The target is inorganic diphosphatase.

Target sequence: MATHATHITQGQQFFTNLDQIYADSSLVVDRAKDTKHPRIPQAVYPVDYGYLEGTTGGDGQPVDVFRGSAKNAGVVGVFLTADREKHDVEVKVLLDCTDEEIDQVRHLLKEVLKIGGLLVRRDHSLL

Starting binder sequence: MEEVTASDAVDELQDFLQYLQDIYDEKKRKGGDDDDDDDDDDDWEDKFRRGLAQVQAIKDAFADS

A model of the two together, with the target as the first chain:
Amino acid sequence: MATHATHITQGQQFFTNLDQIYADSSLVVDRAKDTKHPRIPQAVYPVDYGYLEGTTGGDGQPVDVFRGSAKNAGVVGVFLTADREKHDVEVKVLLDCTDEEIDQVRHLLKEVLKIGGLLVRRDHSLL
Amino acid sequence: MEEVTASDAVDELQDFLQYLQDIYDEKKRKGGDDDDDDDDDDDWEDKFRRGLAQVQAIKDAFADS
């Protein structure tokens, strides 16, 4: 019977690759924390939002990022979004976010912008 | 408090992939006029499929198959 080591490391390689991408790039902030969404003025960005310059995601575009205030926390998860109006599927990386900031991003996306999604937390000890 | 195990993450990603497939199927049924996306200026189908492929790749990374 094969070992279960790969089960423990599920997703570890994905997030480790994101660590390297972040280490090799520069964040460009498109929307600073506390600024309003360009089309929905009641939508306020709870953290910085932008992209990693010089990166290429799976779609050929730079990797989108929400960056919080938890210095050196690194990549803590990803938000997978499905926009039913635009028929658009995106991956948004959560960098340096506290649990509260992650909840604030989830609220912005799901409750204010009405974008469906799935939050995938990096497998850290959360207990 | 939210807690995700490796097996729960794979199941949730599979459910999300099904949700994406349902969105795609709904668009094809309601928006399609039989002159589908092949010749349209809007590349929604190609972009959607690339996004779906990204989610599939993420699920594969979690499953490490």

All structures and binding changes described here came from a computational model's assessment of predicted interfaces, not from measurement.

The first variant combined K to Q at position 27, Q to E at 54 and F to R at 62. In the starting design, the initial baseline, K27 touched the target's H87, Q54 its G58 and V91, and F62 its G11, F15 and V120. Predicted binding was far weaker, with no reliable placement of the binder. Bringing charges against largely nonpolar surfaces was a plausible cause.

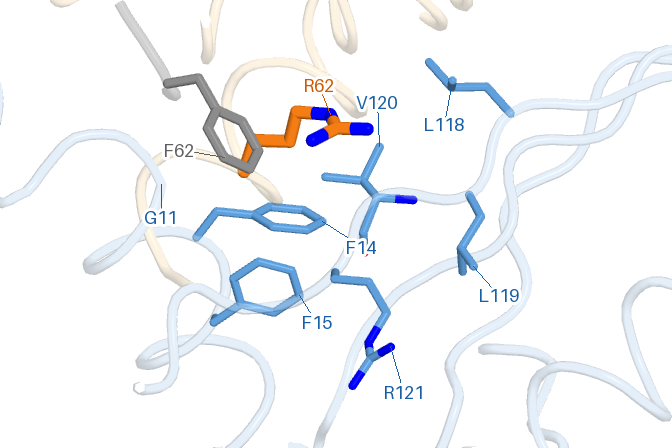
F to R at position 62 on the earlier pose, with the old side chain gray, the new one orange and target residues, including G11, F15 and V120, blue. Each close-up shows one of several predicted models, with close polar atoms joined by dashes; some don't hold up in repeat predictions, and the text doesn't count them.

Next came E to Q at position 12, which lay against target L118, and F to Y at 62. This variant was much less likely to bind, by the model. The binder shifted: Q12 still met L118, while Y62 kept V120, left G11 and F15, and hydrogen-bonded to the target's R121 backbone. The added hydroxyl may have suited the nonpolar site poorly.

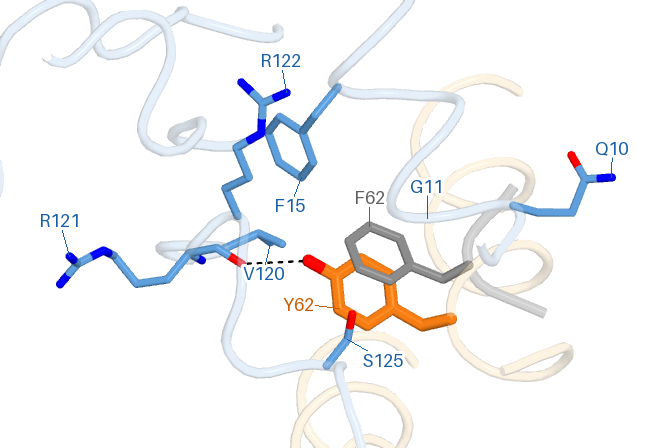
F to Y at position 62, with target G11, F15, V120 and R121.

V to N at position 4 was paired with F to M at 16. The binder's V4 had no consistent partner, whereas F16 rested on the target's L80, T81, A82, G117 and L118. The predicted loss was large, and no dependable pose emerged. Flexible methionine may have covered this patch less well than a flat ring.

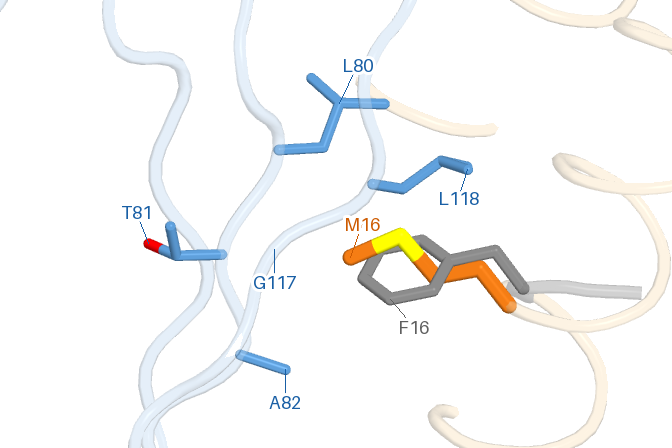
F to M at position 16, with target L80, T81, A82, G117 and L118.

Another variant carried I to Y at position 23, Q to N at 54 and A to H at 63. The old residues met target R84, met G58 and V91, and grazed Q10, respectively. It was expected to be a much weaker binder, and the model could not settle its position. Bulkier side chains at 23 and 63 might have interfered.

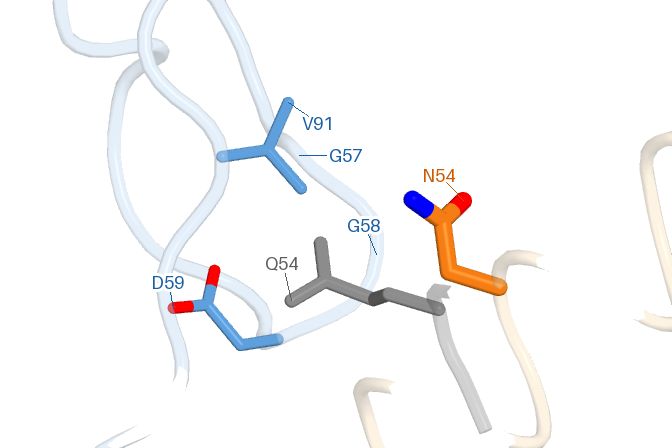
Q to N at position 54 on the earlier pose, near target G58 and V91.

F to T at position 16 and F to G at 48 removed the ring over the target's L80 patch and the ring against its H87 and V89. Predicted binding was far weaker, without a trustworthy pose. Much nonpolar surface was gone, and both new residues are comparatively poor helix formers.

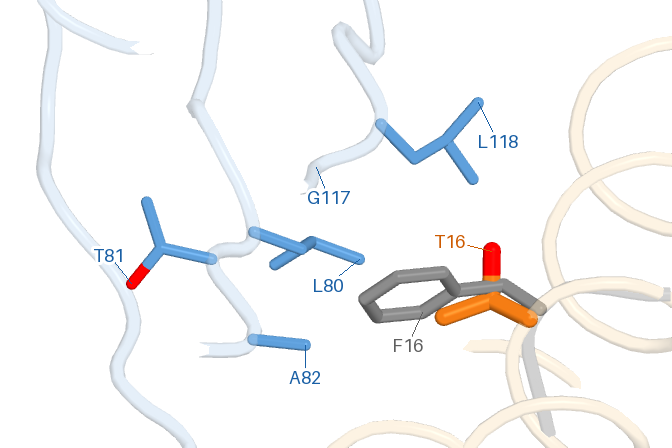
F to T at position 16 on the earlier pose, facing target L80, A82 and L118.

V to L at position 4 came with E to D at 26 and A to P at 63. Binder V4 lacked a steady partner, E26 formed a salt bridge with target R84, and A63 brushed Q10. A large predicted loss followed, leaving the pose uncertain. Shorter aspartate may have missed R84, or proline may have distorted the binder's end.

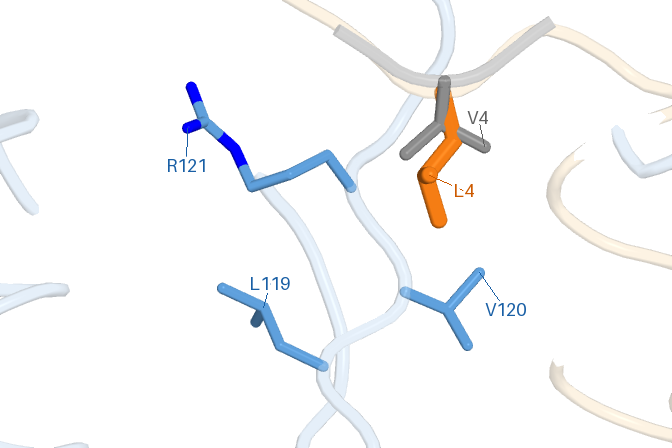
V to L at position 4 on the earlier pose, beside target L119, V120 and R121.

The next replacements were L to I at position 13, Q to A at 54 and F to L at 62. The old residues touched target L118, then G58 and V91, then G11, F15 and V120. Predicted binding was stronger, and this became the baseline. Now I13 met the target's L80 and V120, A54 its G58, and L62 its G11 and F14. Binder V4 gained a backbone hydrogen bond with target R121 and A6 reached F15, although E3 approached the like-charged D103. Leucine at 62 perhaps left room for the binder's N-terminal segment to settle.

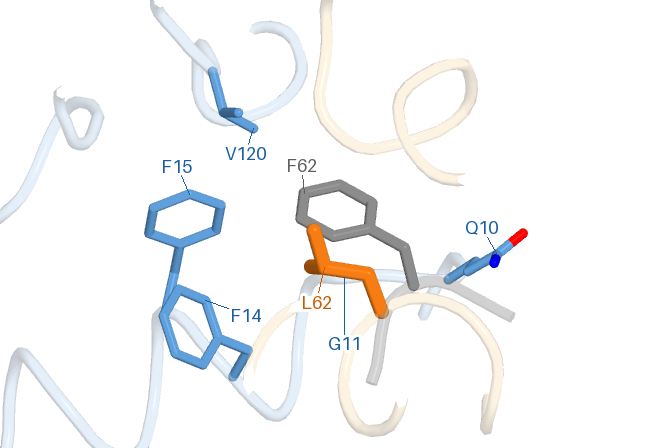
F to L at position 62, with target G11, F14, F15 and V120.

I to L at position 13 and A to Q at 54 reversed two of those replacements, alongside S to E at 65, which touched target Q10. Predicted binding was about the same, and the baseline stayed. The restored residues recovered their original contacts, and E65 hydrogen-bonded to target Q10 and the backbone of Q13 and F14. Binder M1 bonded to R106, while A9 lost V120 and F16 lost T81. This pointed to L62 as the source of the earlier gain, unless E65 was compensating for the reversals.

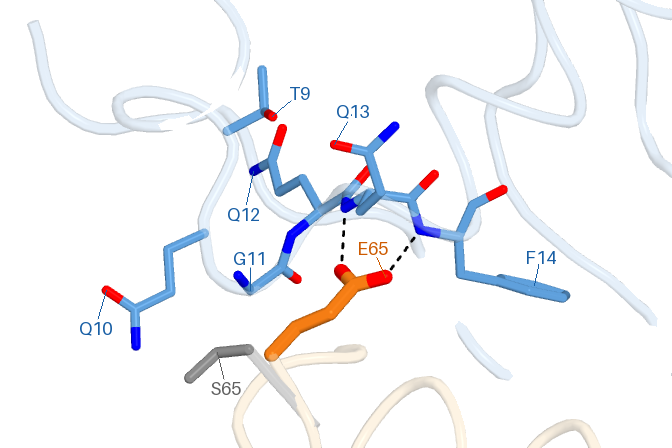
S to E at position 65, with target Q10, Q13 and F14.

E to Y at position 12, F to P at 16 and R to L at 50 altered the residues facing target L118, the L80 patch and D59, whose backbone R50 hydrogen-bonded. The variant was far less likely to bind, by the model, which found no convincing arrangement. Proline removed the ring and probably disrupted the helix in mid-course.

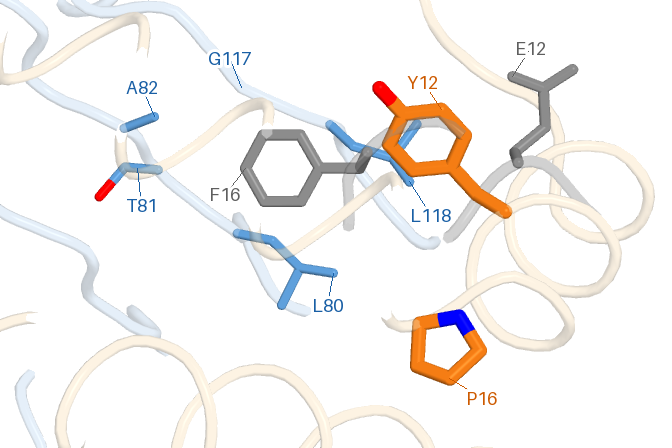
F to P at position 16 and E to Y at 12 on the earlier pose, near target L80, A82 and L118.

E to V at position 3 was tried with F to H at 16 and L to Y at 62. Binder E3 formed salt bridges with target R106 and R121, F16 covered the L80 patch, and L62 met G11 and F14. Predicted binding was much weaker and the pose unresolved. Lost charge pairing and more polar groups at both hydrophobic sites could each have contributed.

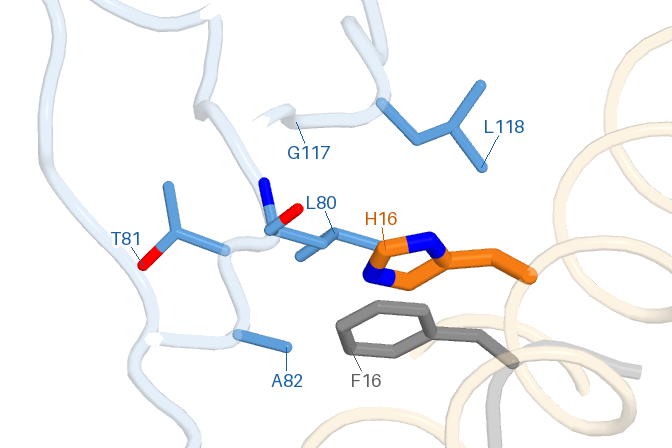
F to H at position 16, with target L80, A82 and L118.

A further variant made F to R at position 16, L to F at 52 and L to E at 62. Of these, L52 only skimmed target V89, while the others held the nonpolar sites around L80 and F14. The predicted loss was again large, with no credible pose. Burying charges at those sites was probably costly.

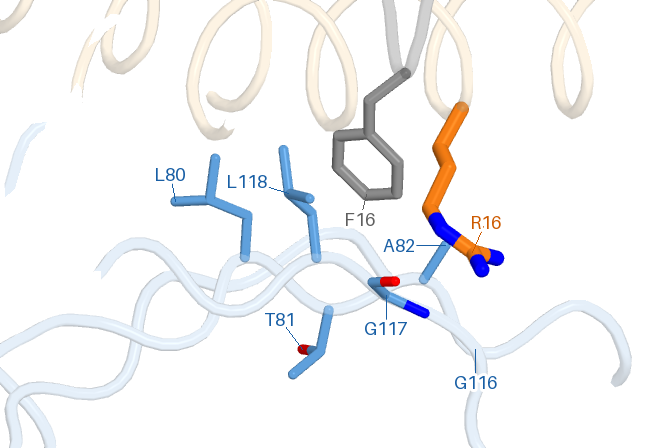
F to R at position 16 on the earlier pose, facing target L80, A82 and L118.

W to N at position 44 changed a residue lightly touching target H87, and A to T at 61 changed one against F14. The result was expected to be a far weaker binder. The new residues kept similar contacts, but the pose moved, and binder M1 lost the target's F79, K110 and G117. Local contacts explained little, though both replacements might have destabilized the helix.

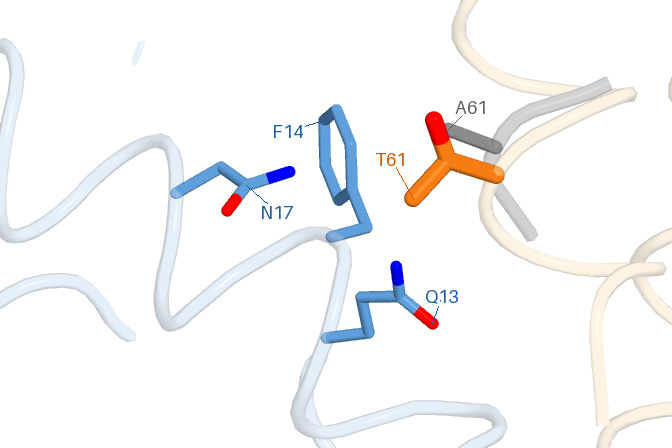
A to T at position 61, near target Q13, F14 and N17.

E to Y at position 2 accompanied A to D at 9. Binder E2 shared a backbone hydrogen bond with target L119, and A9 sat against V120. Predicted binding was far weaker. In a shifted pose, Y2 bonded through its backbone to target Q12, D9 only grazed R121, and M1 again lost F79, K110 and G117. A charge beside V120 may have dislodged the N-terminal segment.

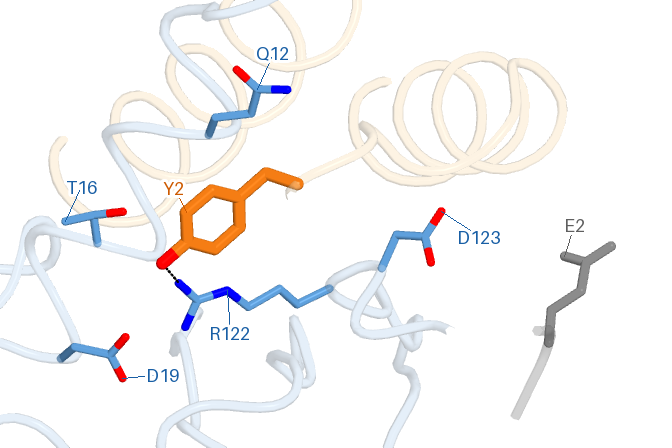
E to Y at position 2, with the old binder laid onto the new pose near target Q12, R122 and D123.

E to P at position 12 and S to Q at 65 replaced the residues touching target L118 and Q10, respectively. This brought a predicted gain and a new baseline. Both contacts persisted, and binder E2 also reached L118. Proline is often tolerated early in a helix and offers leucine a nonpolar neighbor, but neither replacement was tested alone.

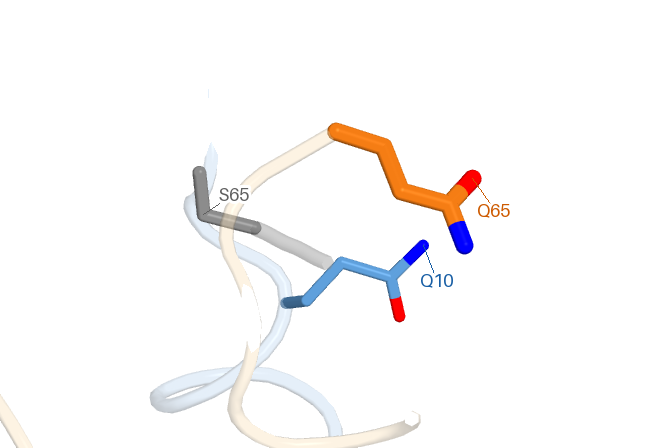
S to Q at position 65, with the old binder laid onto the new pose beside target Q10.

D to V at position 40, which had no regular target contact, was combined with I to V at 58, which met target F14 and V91. By the model, binding was about as likely as before, so neither was kept. Binder V40 stayed clear, and V58 retained both partners and added L80, suggesting that either branched side chain fitted.

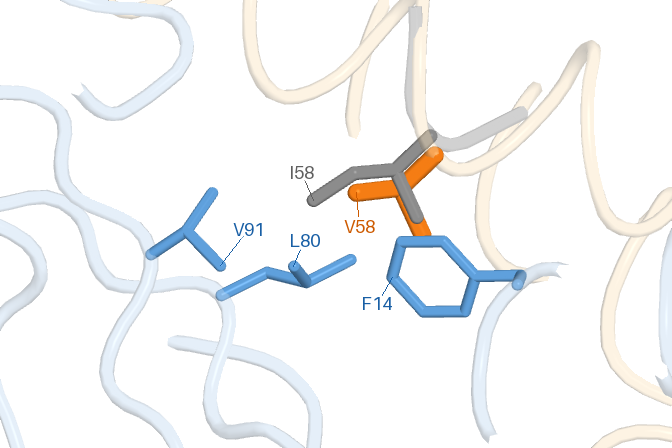
I to V at position 58, with target F14, L80 and V91.

D to V at position 40 then returned with K to R at 47, where lysine brushed target D88. Predicted binding was essentially unchanged, and the baseline stood. Binder R47 formed a salt bridge with D88, but such pairs, when exposed to water, often add little.

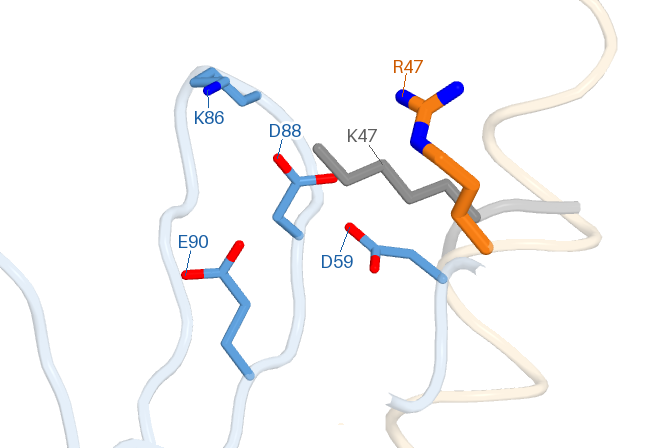
K to R at position 47, near target D59, K86, D88 and E90.

D to S at position 37 and D to N at 64 changed a loop residue with no steady partner and one fleetingly near target T9 and Q10. There was no clear predicted gain or loss, and neither was adopted. Binder S37 remained free and N64 grazed Q10, so these charges appeared dispensable.

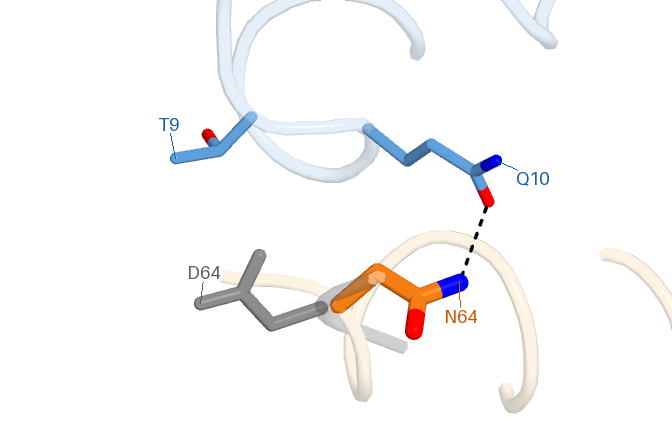
D to N at position 64, beside target T9 and Q10.

The best design carried P12, I13, A54, L62 and Q65. It was expected to be a much stronger binder than the start, and its interface was modelled with confidence.

Final binder sequence: MEEVTASDAVDPIQDFLQYLQDIYDEKKRKGGDDDDDDDDDDDWEDKFRRGLAAVQAIKDALADQ

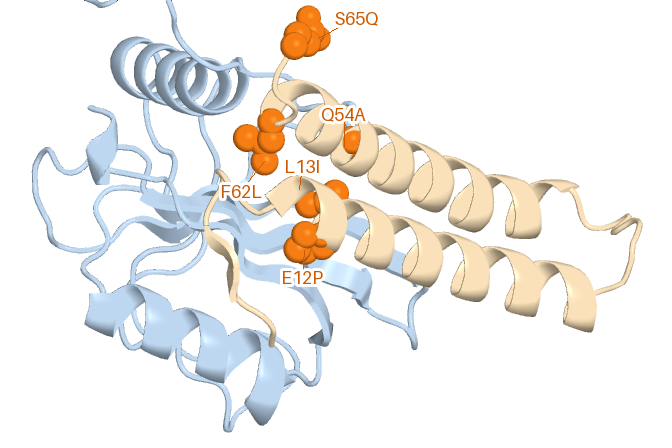
The final complex, with the target pale blue, the binder pale orange and side chains differing from the start as orange spheres.

The predictions favored a largely nonpolar interface. Binder F16 covered the target's L80, T81, A82 and G117, with P12 against L118 and a small A9 against V120. Aliphatic residues suited 13 and 58, F48 met target H87 and V89, and leucine beside target F14 was the preferred residue at 62. The binder's N-terminal segment paired its backbone with target L119 and R121, flanked by M1 against F79 and by acidic E3 bridging R106 and R121.

Most replacements came in groups, so individual effects remained inferences. With that caution, the predictions argued against replacing F16, putting tyrosine or a charge at 62, placing a charge at 9, or displacing the N-terminal segment. Peripheral charge changes offered no predicted benefit.